# Changes to a minibinder against a TIR domain-containing protein from Mycobacteriaceae

Target sequence: MARRVYFAFDYQDVFKVNQVRRAGQFVGVARSGFLDASQWEKLKLLDRAVIKRTIDTSLINTSVTVVVVGARTASREWVRYELDASIARGNGLLGVYLPGESGHPKPSALERVGAPLFNFDSQRFATWVETAALRAGRL

Starting binder: SEEDKQFLKDQIETTIDFLKKIKLLLKNYGKDKVEKGKVKTKKDRKQLRKEALEIFSVALKSFSKAFKKSVKEYIKSKQ

This is the structural model for those sequences.
């Protein structure tokens, strides 16, 4: 059975995340990445509870959350929520920079649980995901 | 080329994921309004549909921005 992975990322990076998702296709994919919620809040149409419910529903049946880190990823409120919700449900956690990138701010949730942040490597990515899953079984 | 085929597959899959995500968001939006007792009359249902279209429009703008950026970067990478 392929592993179901939740990808957390700044939605403006959604198309760059494809390389990362492809490397993880051997581990299964729950496709996610929430839209930039700041634009929704400006319209005053969406209650924060609706956004949280949508994220929580998308996390169901996933076992590992991968945060794909670009320049703005750590500062995105809904990325922070995705990571917090992932920790609360006991998902394995890891970070990878966008392919070919490095040095961007690290999401604080990774530090909080001692999760790694790697430079992307398509050959090693699936191993990193499986390692994160195994480590989560200890919580 | 094989690169072009893979790029198109990626764009299609991402578009499908976007539509699935928005469908879920709109479903939850409707549920929230019903749970709060805000959908009782025909006027309320009409307002809900209008709001759903506004949410969808904002989502499409955000997706379109990301899509345009992806295509521009792909074309540049082929140079």
């Amino acid at each position: 059975m392929a592993r179901r992975v939740y990808f957390a990322f700044d939605y403006q990076d959604v198309f760059k995340v494809n390389q990362v998702r492809r490397a993880g296709q051997f581990v299964g994919v729950a496709r996610s990445g929430f839209l930039d919620a700041s634009q929704w809040e400006k319209l005053k149409l969406l209650d924060r509870a609706v956004i949280k419910r949508t994220i929580d529903t998308s996390l169901i049946n996933t076992s590992v959350t991968v945060v794909v880190v670009g320049a703005r990823t750590a500062s995105r409120e809904w990325v922070r929520y995705e990571l917090d919700a992932s920790i609360a449900r006991g998902n394995g956690l890891l970070g990878v920079y966008l392919p070919g990138e490095s040095g961007h701010p690290k999401p604080s949730a990774l530090e909080r649980v001692g999760a790694p942040l790697f430079n992307f490597d398509s050959q090693r990515f699936a191993t990193w995901v499986e390692t994160a899953a195994l480590r989560a079984g200890r919580l | 080329s094989e690169e072009d085929k893979q790029f198109l597959k990626d764009q299609i899959e991402t578009t499908i994921d976007f539509l699935k995500k928005i469908k879920l968001l709109l479903k939850n939006y409707g549920k929230d309004k019903v749970e709060k007792g805000k959908v009782k009359t025909k006027k309320d249902r009409k307002q809900l549909r209008k709001e759903a279209l506004e949410i969808f429009s904002v989502a499409l703008k955000s997706f379109s921005k990301a899509f345009k950026k992806s295509v521009k970067e792909y074309i540049k990478s082929k140079q």

All structures and binding outcomes here are computed predictions, not measurements.

## E to L at position 13, I to N at position 55

Binder E13, in the first helix, forms a salt bridge with target R31. Binder I55, in the second, packs against target W40, L45 and L46. If the binder undergoes both changes, its complex is predicted to form less readily, so they are dropped. L13 finds no steady partner, and N55 trades target W40 for L43. Losing a salt bridge and placing an amide among hydrophobic residues could both hurt.

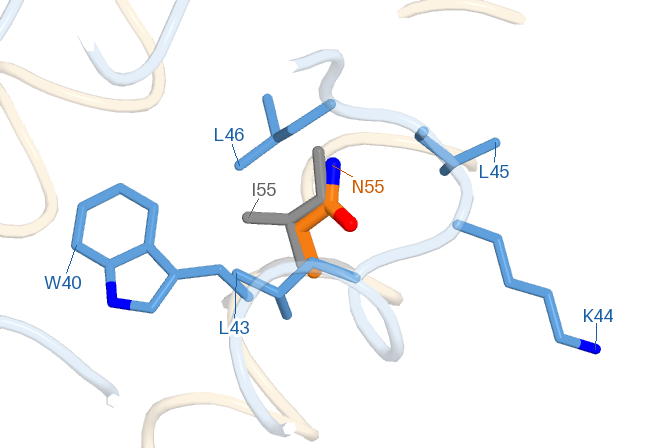
I to N at position 55 near target W40, L43, L45 and L46, with the old side chain gray, the new one orange and target residues blue. Throughout, dashed lines are the polar contacts of just the one model drawn; only those that persist from model to model count as bonds in the text.

## N to F at position 28, S to M at position 70

Binder N28 lies against target R53 and hydrogen-bonds to T54, while binder S70 touches target F15. The variant is predicted to bind about as strongly as the working design, which stays. F28 covers target R53, T54 and T57, and M70 still meets F15. Broader packing may offset the lost hydrogen bond.

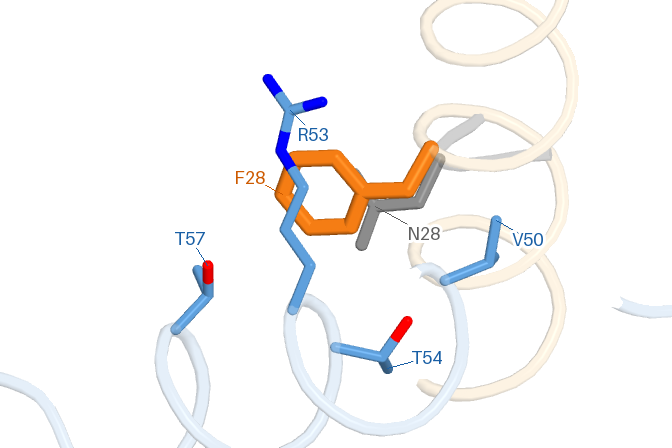
N to F at position 28 near target R53, T54 and T57.

## K to Q at position 21, K to T at position 65

Binder K21 rests on target F34 and hydrogen-bonds to S58; binder K65 touches target Q12. With both replaced, the binder is a stronger predicted hit and becomes the working design. Q21 has no steady contact and T65 only grazes target Q12, so the contacts do not explain the gain. Shedding positive charge may suit this arginine-rich target.

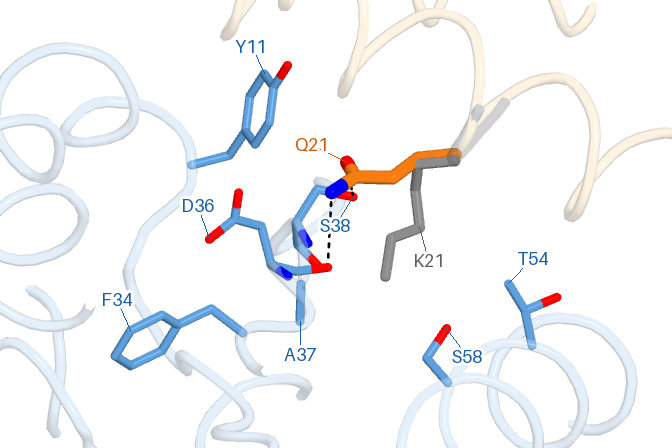
K to Q at position 21 near target F34 and S58.

## D to S at position 10, E to I at position 73

Binder D10 touches target N18 and forms a salt bridge with R22. Binder E73 skims target K16. With these changes, the complex is expected to form far less readily, and neither is kept. S10 hydrogen-bonds to target N18, while I73 has no steady contact. Removing two acids near basic target residues may be costly, though their shares cannot be separated.

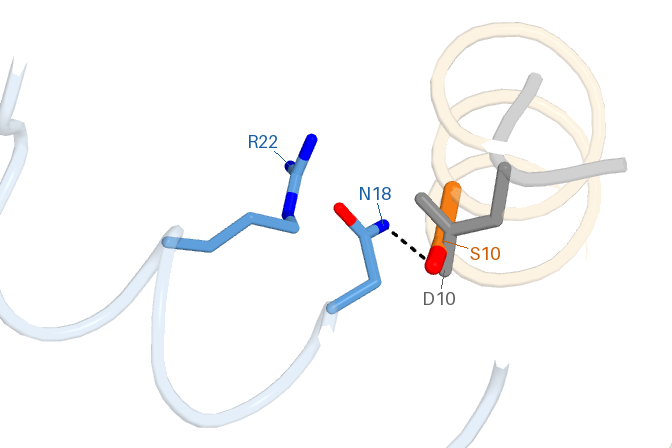
D to S at position 10 near target N18 and R22.

## L to A at position 25, E to N at position 73

Binder L25 packs against target W40 and T54, and binder E73 lies at the edge of target K16. This variant is predicted to bind less strongly and is set aside. A25 reaches only target F34, and N73 nothing consistently. Alanine probably underfills a hydrophobic site, and the lost acid may also matter.

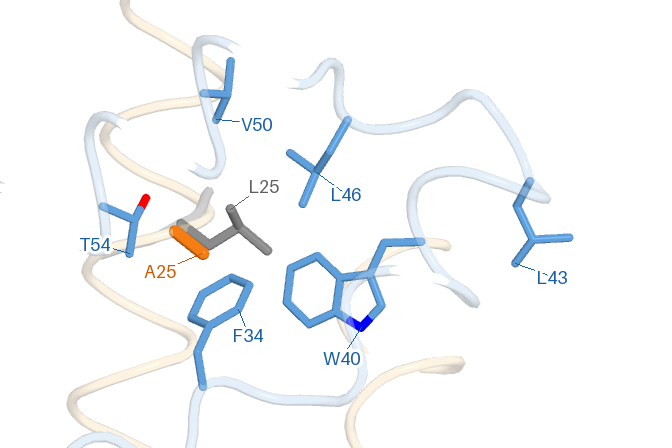
L to A at position 25 near target F34, W40 and T54.

## D to M at position 17, K to L at position 69

Binder D17 forms a salt bridge with target R21, while binder K69 sits near the like charge of target K16. The result is a comparable predicted hit, and the working design stands. M17 lies against target R21 and A30; L69 has no steady contact. New packing and reduced repulsion may compensate for the salt bridge.

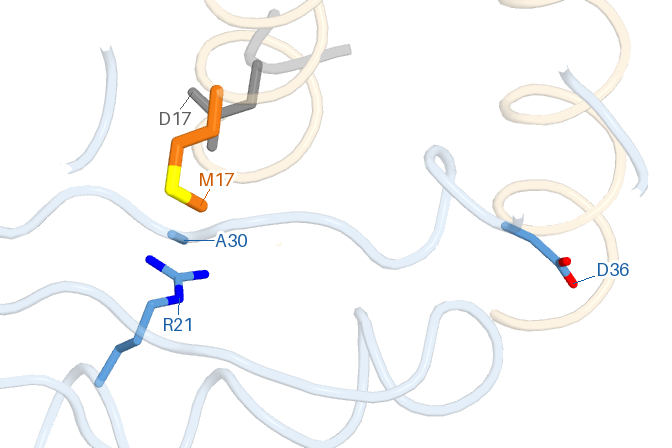
D to M at position 17 near target R21 and A30.

## D to E at position 17, F to T at position 67

Binder D17 pairs with target R21, and binder F67 packs against target F15. If both change, the complex is predicted to form less readily, so the working design is retained. E17 keeps the charge but hardly reaches target R21. T67 still touches target F15, but binder A66 no longer does. Thinner hydrophobic cover there is a plausible cost.

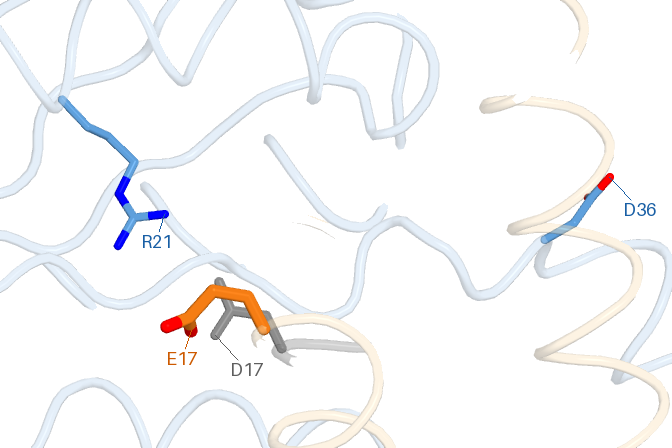
D to E at position 17 near target R21 and D36.

## D to H at position 10, K to Y at position 36

Binder D10 and K36 form salt bridges with target R22 and D47, respectively. The modelled variant binds less strongly and is not kept. H10 touches target F15, N18 and R22 and hydrogen-bonds to the F15 backbone, while Y36 has no steady partner. Binder E13 and E73 gain salt bridges, but apparently too little to repay the losses.

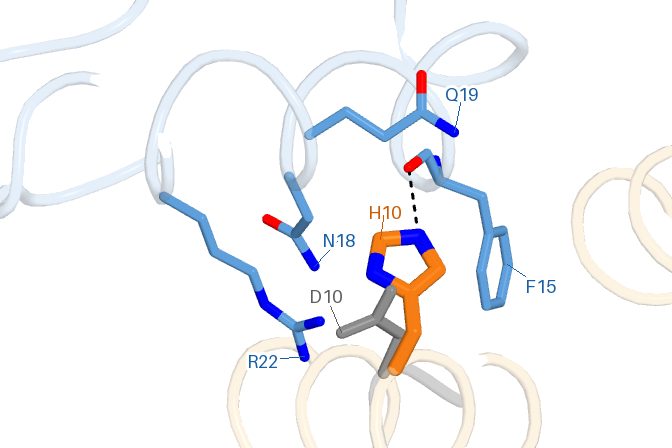
D to H at position 10 near target F15, N18 and R22.

## F to S at position 18, L to E at position 24

Binder F18 brushes target Y11, and binder L24 rests on target T54 and T57. The binder with both changes is a weaker predicted hit and is discarded. S18 hydrogen-bonds to target Y11, but E24 scarcely meets the threonines. One new bond probably cannot replace two large hydrophobic side chains.

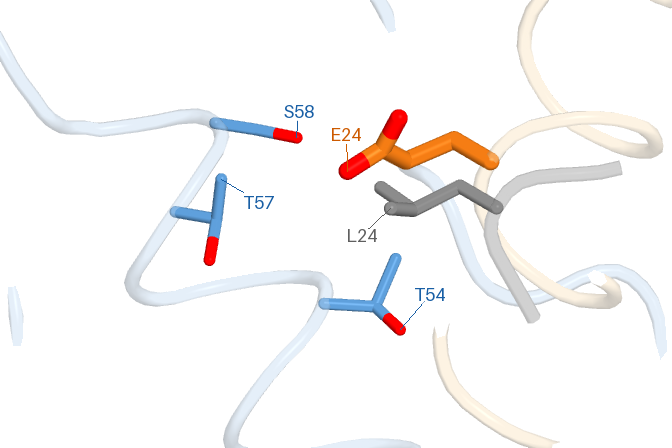
L to E at position 24 near target T54 and T57.

## D to Q at position 10, Q to Y at position 21

Binder D10 contacts target N18 and R22, whereas binder Q21 has no steady partner. After these changes, the complex is expected to form less readily, and both are dropped. Q10 touches target R22 without a salt bridge, and Y21 packs against target R31, F34 and T54. The ring may fit awkwardly despite its added contacts, or the lost charge may matter.

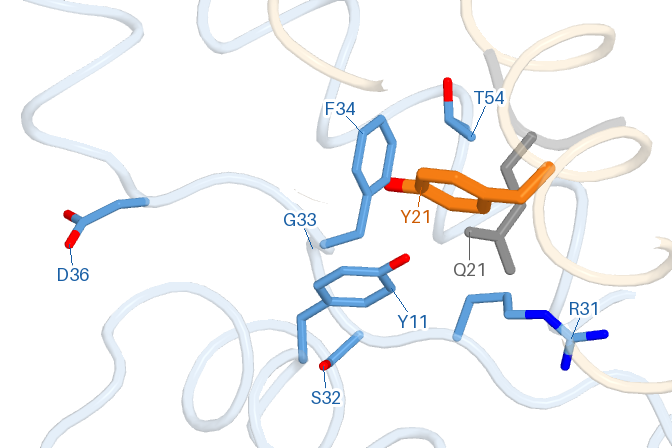
Q to Y at position 21 near target R31, F34 and T54.

## N to Y at position 28, F to L at position 67

Binder N28 meets target R53 and T54; binder F67 meets target F15. Predicted binding is about as strong as before, leaving the working design unchanged. Y28 spans target R53, T54 and T57 and hydrogen-bonds to T57. L67 keeps the contact with target F15, suggesting that a sizeable aliphatic group can replace the ring.

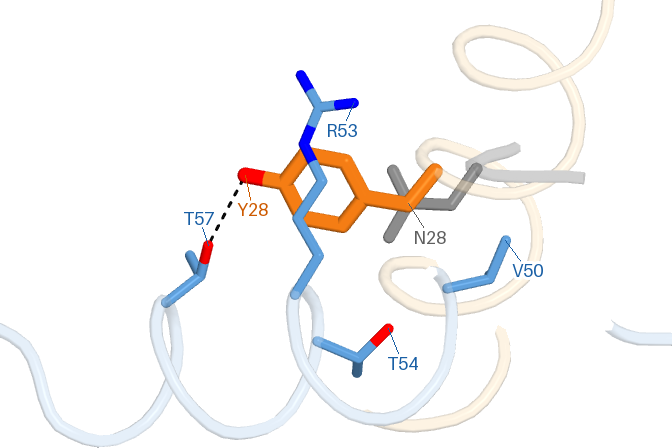
N to Y at position 28 near target R53, T54 and T57.

## Q to L at position 11, F to Y at position 63

Binder Q11 touches target F15, and binder F63 touches target Y11 and F15. This pair gives a comparable predicted hit and is not adopted. Both new side chains keep the same partners, so this aromatic patch appears to tolerate modest shifts in polarity.

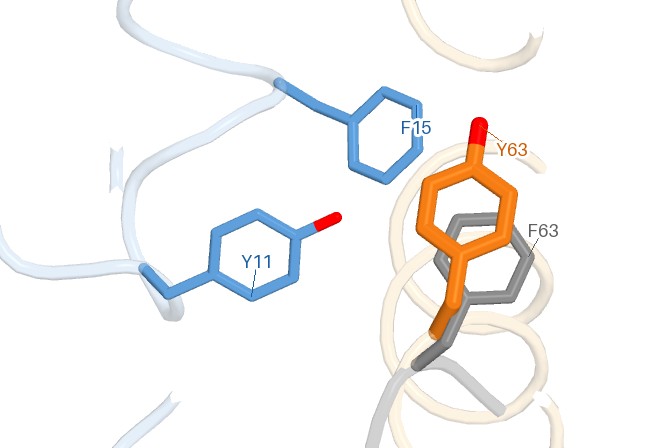
F to Y at position 63 near target Y11 and F15.

## L to H at position 25, K to R at position 69

Binder L25 lies against target W40 and T54, and binder K69 is close to target K16. If both are replaced, the complex is predicted to form less readily, so neither change stays. H25 contacts target F34, W40, V50 and I51, but its polar ring probably suits these hydrophobic neighbours poorly. R69 preserves the like-charge pairing.

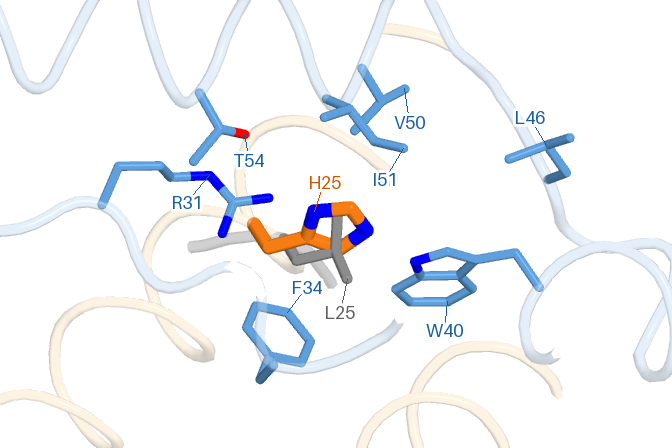
L to H at position 25 near target F34, W40, V50 and I51.

## N to S at position 28, S to N at position 62

Binder N28 packs against target R53 and hydrogen-bonds to T54; binder S62 grazes target Y11 and Q12. The variant is expected to bind less strongly and is set aside. S28 hydrogen-bonds to target R53 and T54, while N62 bonds to the target F34 backbone and touches L35. These polar contacts may not make up for lost bulk at position 28.

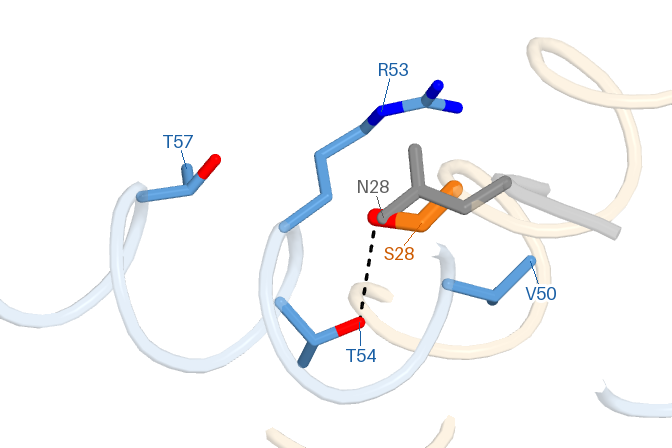
N to S at position 28 near target R53 and T54.

## Y to F at position 29, D to H at position 32

Binder Y29 rests on target L46. Binder D32 touches target V50 and sits near D47, another acid. The changed binder is a stronger predicted hit and becomes the working design. F29 keeps target L46, while H32 packs against target D47 and V50 and hydrogen-bonds to D47. Exchanging repulsion for a hydrogen bond plausibly helps, even though binder K36 loses its salt bridge, but F29 may also contribute.

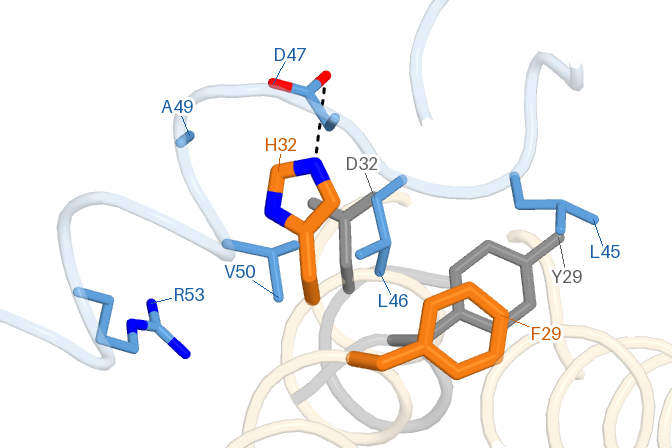
D to H at position 32 and Y to F at position 29 near target L46, D47 and V50.

## N to I at position 28, A to L at position 66

Binder N28 contacts target R53 and T54, and binder A66 touches only target F15. With both changes, the complex is predicted to form more readily, and they are carried forward. I28 loses the hydrogen bond to target T54 but adds packing against V50. L66 spreads across target Y11, Q12 and F15. Greater hydrophobic burial at either site could explain the gain.

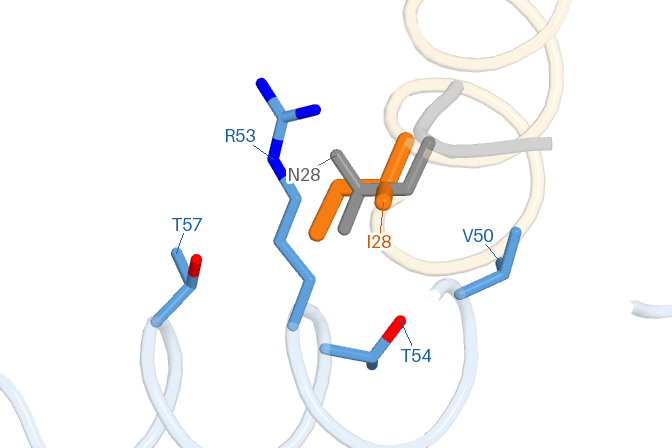
N to I at position 28 near target V50, R53 and T54.

## Q to N at position 21, F to L at position 29

Binder Q21 now hydrogen-bonds to the backbone of target A30, and binder F29 packs against target L46. The variant is predicted to bind about as strongly, so the working design remains. N21 keeps that bond and adds one to target R31, while L29 shifts to target V50. Binder I22 and A59 lose contact with target F34, perhaps cancelling any benefit.

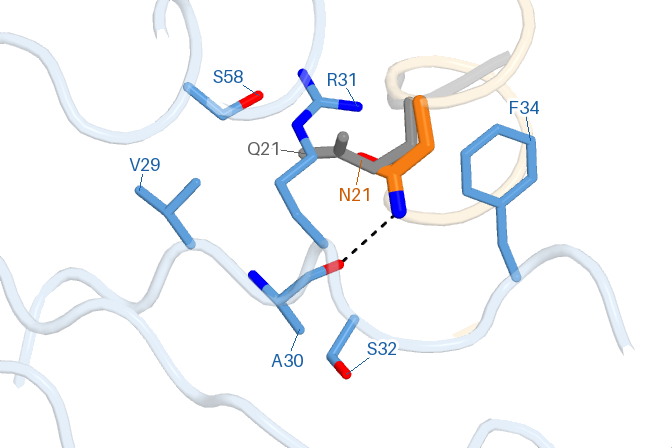
Q to N at position 21 near target A30, R31 and F34.

## D to S at position 10, V to I at position 58

Binder D10 touches target N18 and pairs with R22; binder V58 touches target L43. This binder is a comparable predicted hit and is not adopted. S10 hydrogen-bonds to target N18, I58 adds target W40, and binder E13 takes over the salt bridge to target R22. D10 thus looks replaceable here, so the earlier large drop with S10 may reflect I73 or the different background.

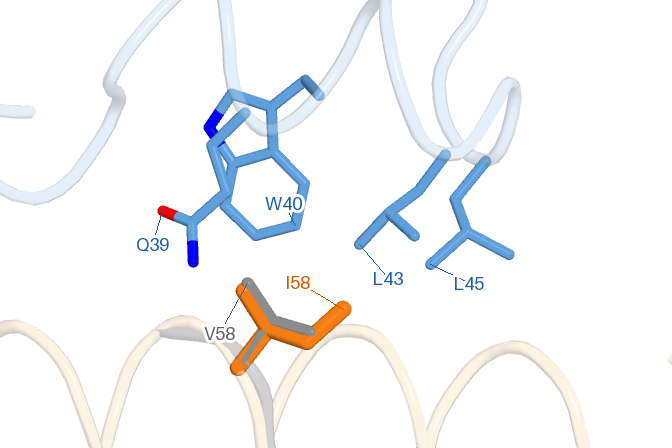
V to I at position 58 near target W40 and L43.

## Q to V at position 11, I to V at position 55

Binder Q11 meets target F15, and binder I55 meets target W40, L45 and L46. If both become valine, the complex is expected to form about as readily, and the working design is kept. Each valine retains those partners. Position 55 seems to tolerate a smaller side chain that stays hydrophobic.

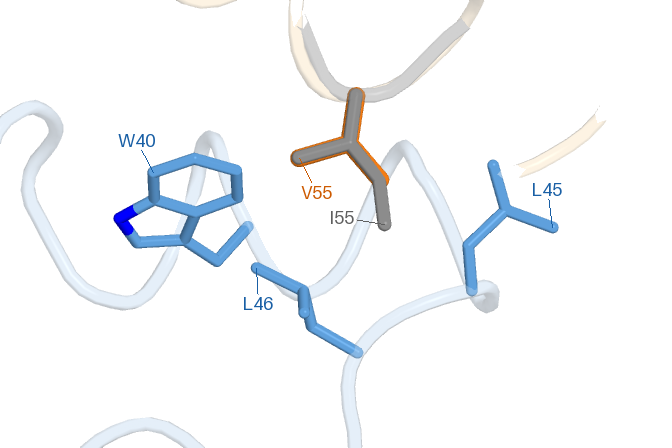
I to V at position 55 near target W40, L45 and L46.

## The resulting design

The best design carries Q21, I28, F29, H32, T65 and L66. It is predicted to bind far better than the start, with a confidently modelled interface.

Final binder: SEEDKQFLKDQIETTIDFLKQIKLLLKIFGKHKVEKGKVKTKKDRKQLRKEALEIFSVALKSFSTLFKKSVKEYIKSKQ

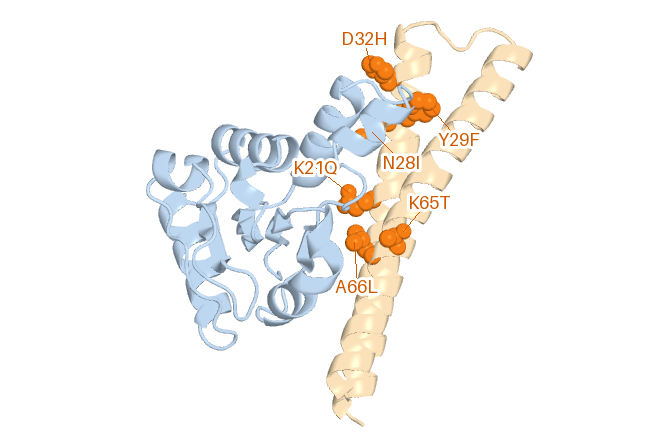
The final complex, with the target pale blue, the binder pale orange and side chains that differ from the start as orange spheres.

## What this target wants from a binder

The predictions favor hydrophobic cover over two regions. Binder L24, L25, I28, F29, I55 and V58 cover the target surface formed by F34, W40, L43, L45, L46, V50, T54 and T57. Binder F63, L66 and F67 gather around target F15.

Around these patches, the models favor a modest amide at binder position 21 and a neutral hydrogen-bonding partner for target D47 at position 32. Binder D10, D17 and E35 pair with target R22, R21 and R53, although the first two can be replaced in some combinations.

The predictions discourage polar replacements at binder positions 18, 24, 25, 55 and 67, very small residues at 25 and 28, tyrosine at 21, and removal of the acid at 73. Because every change is tested with a partner, these preferences remain inferences.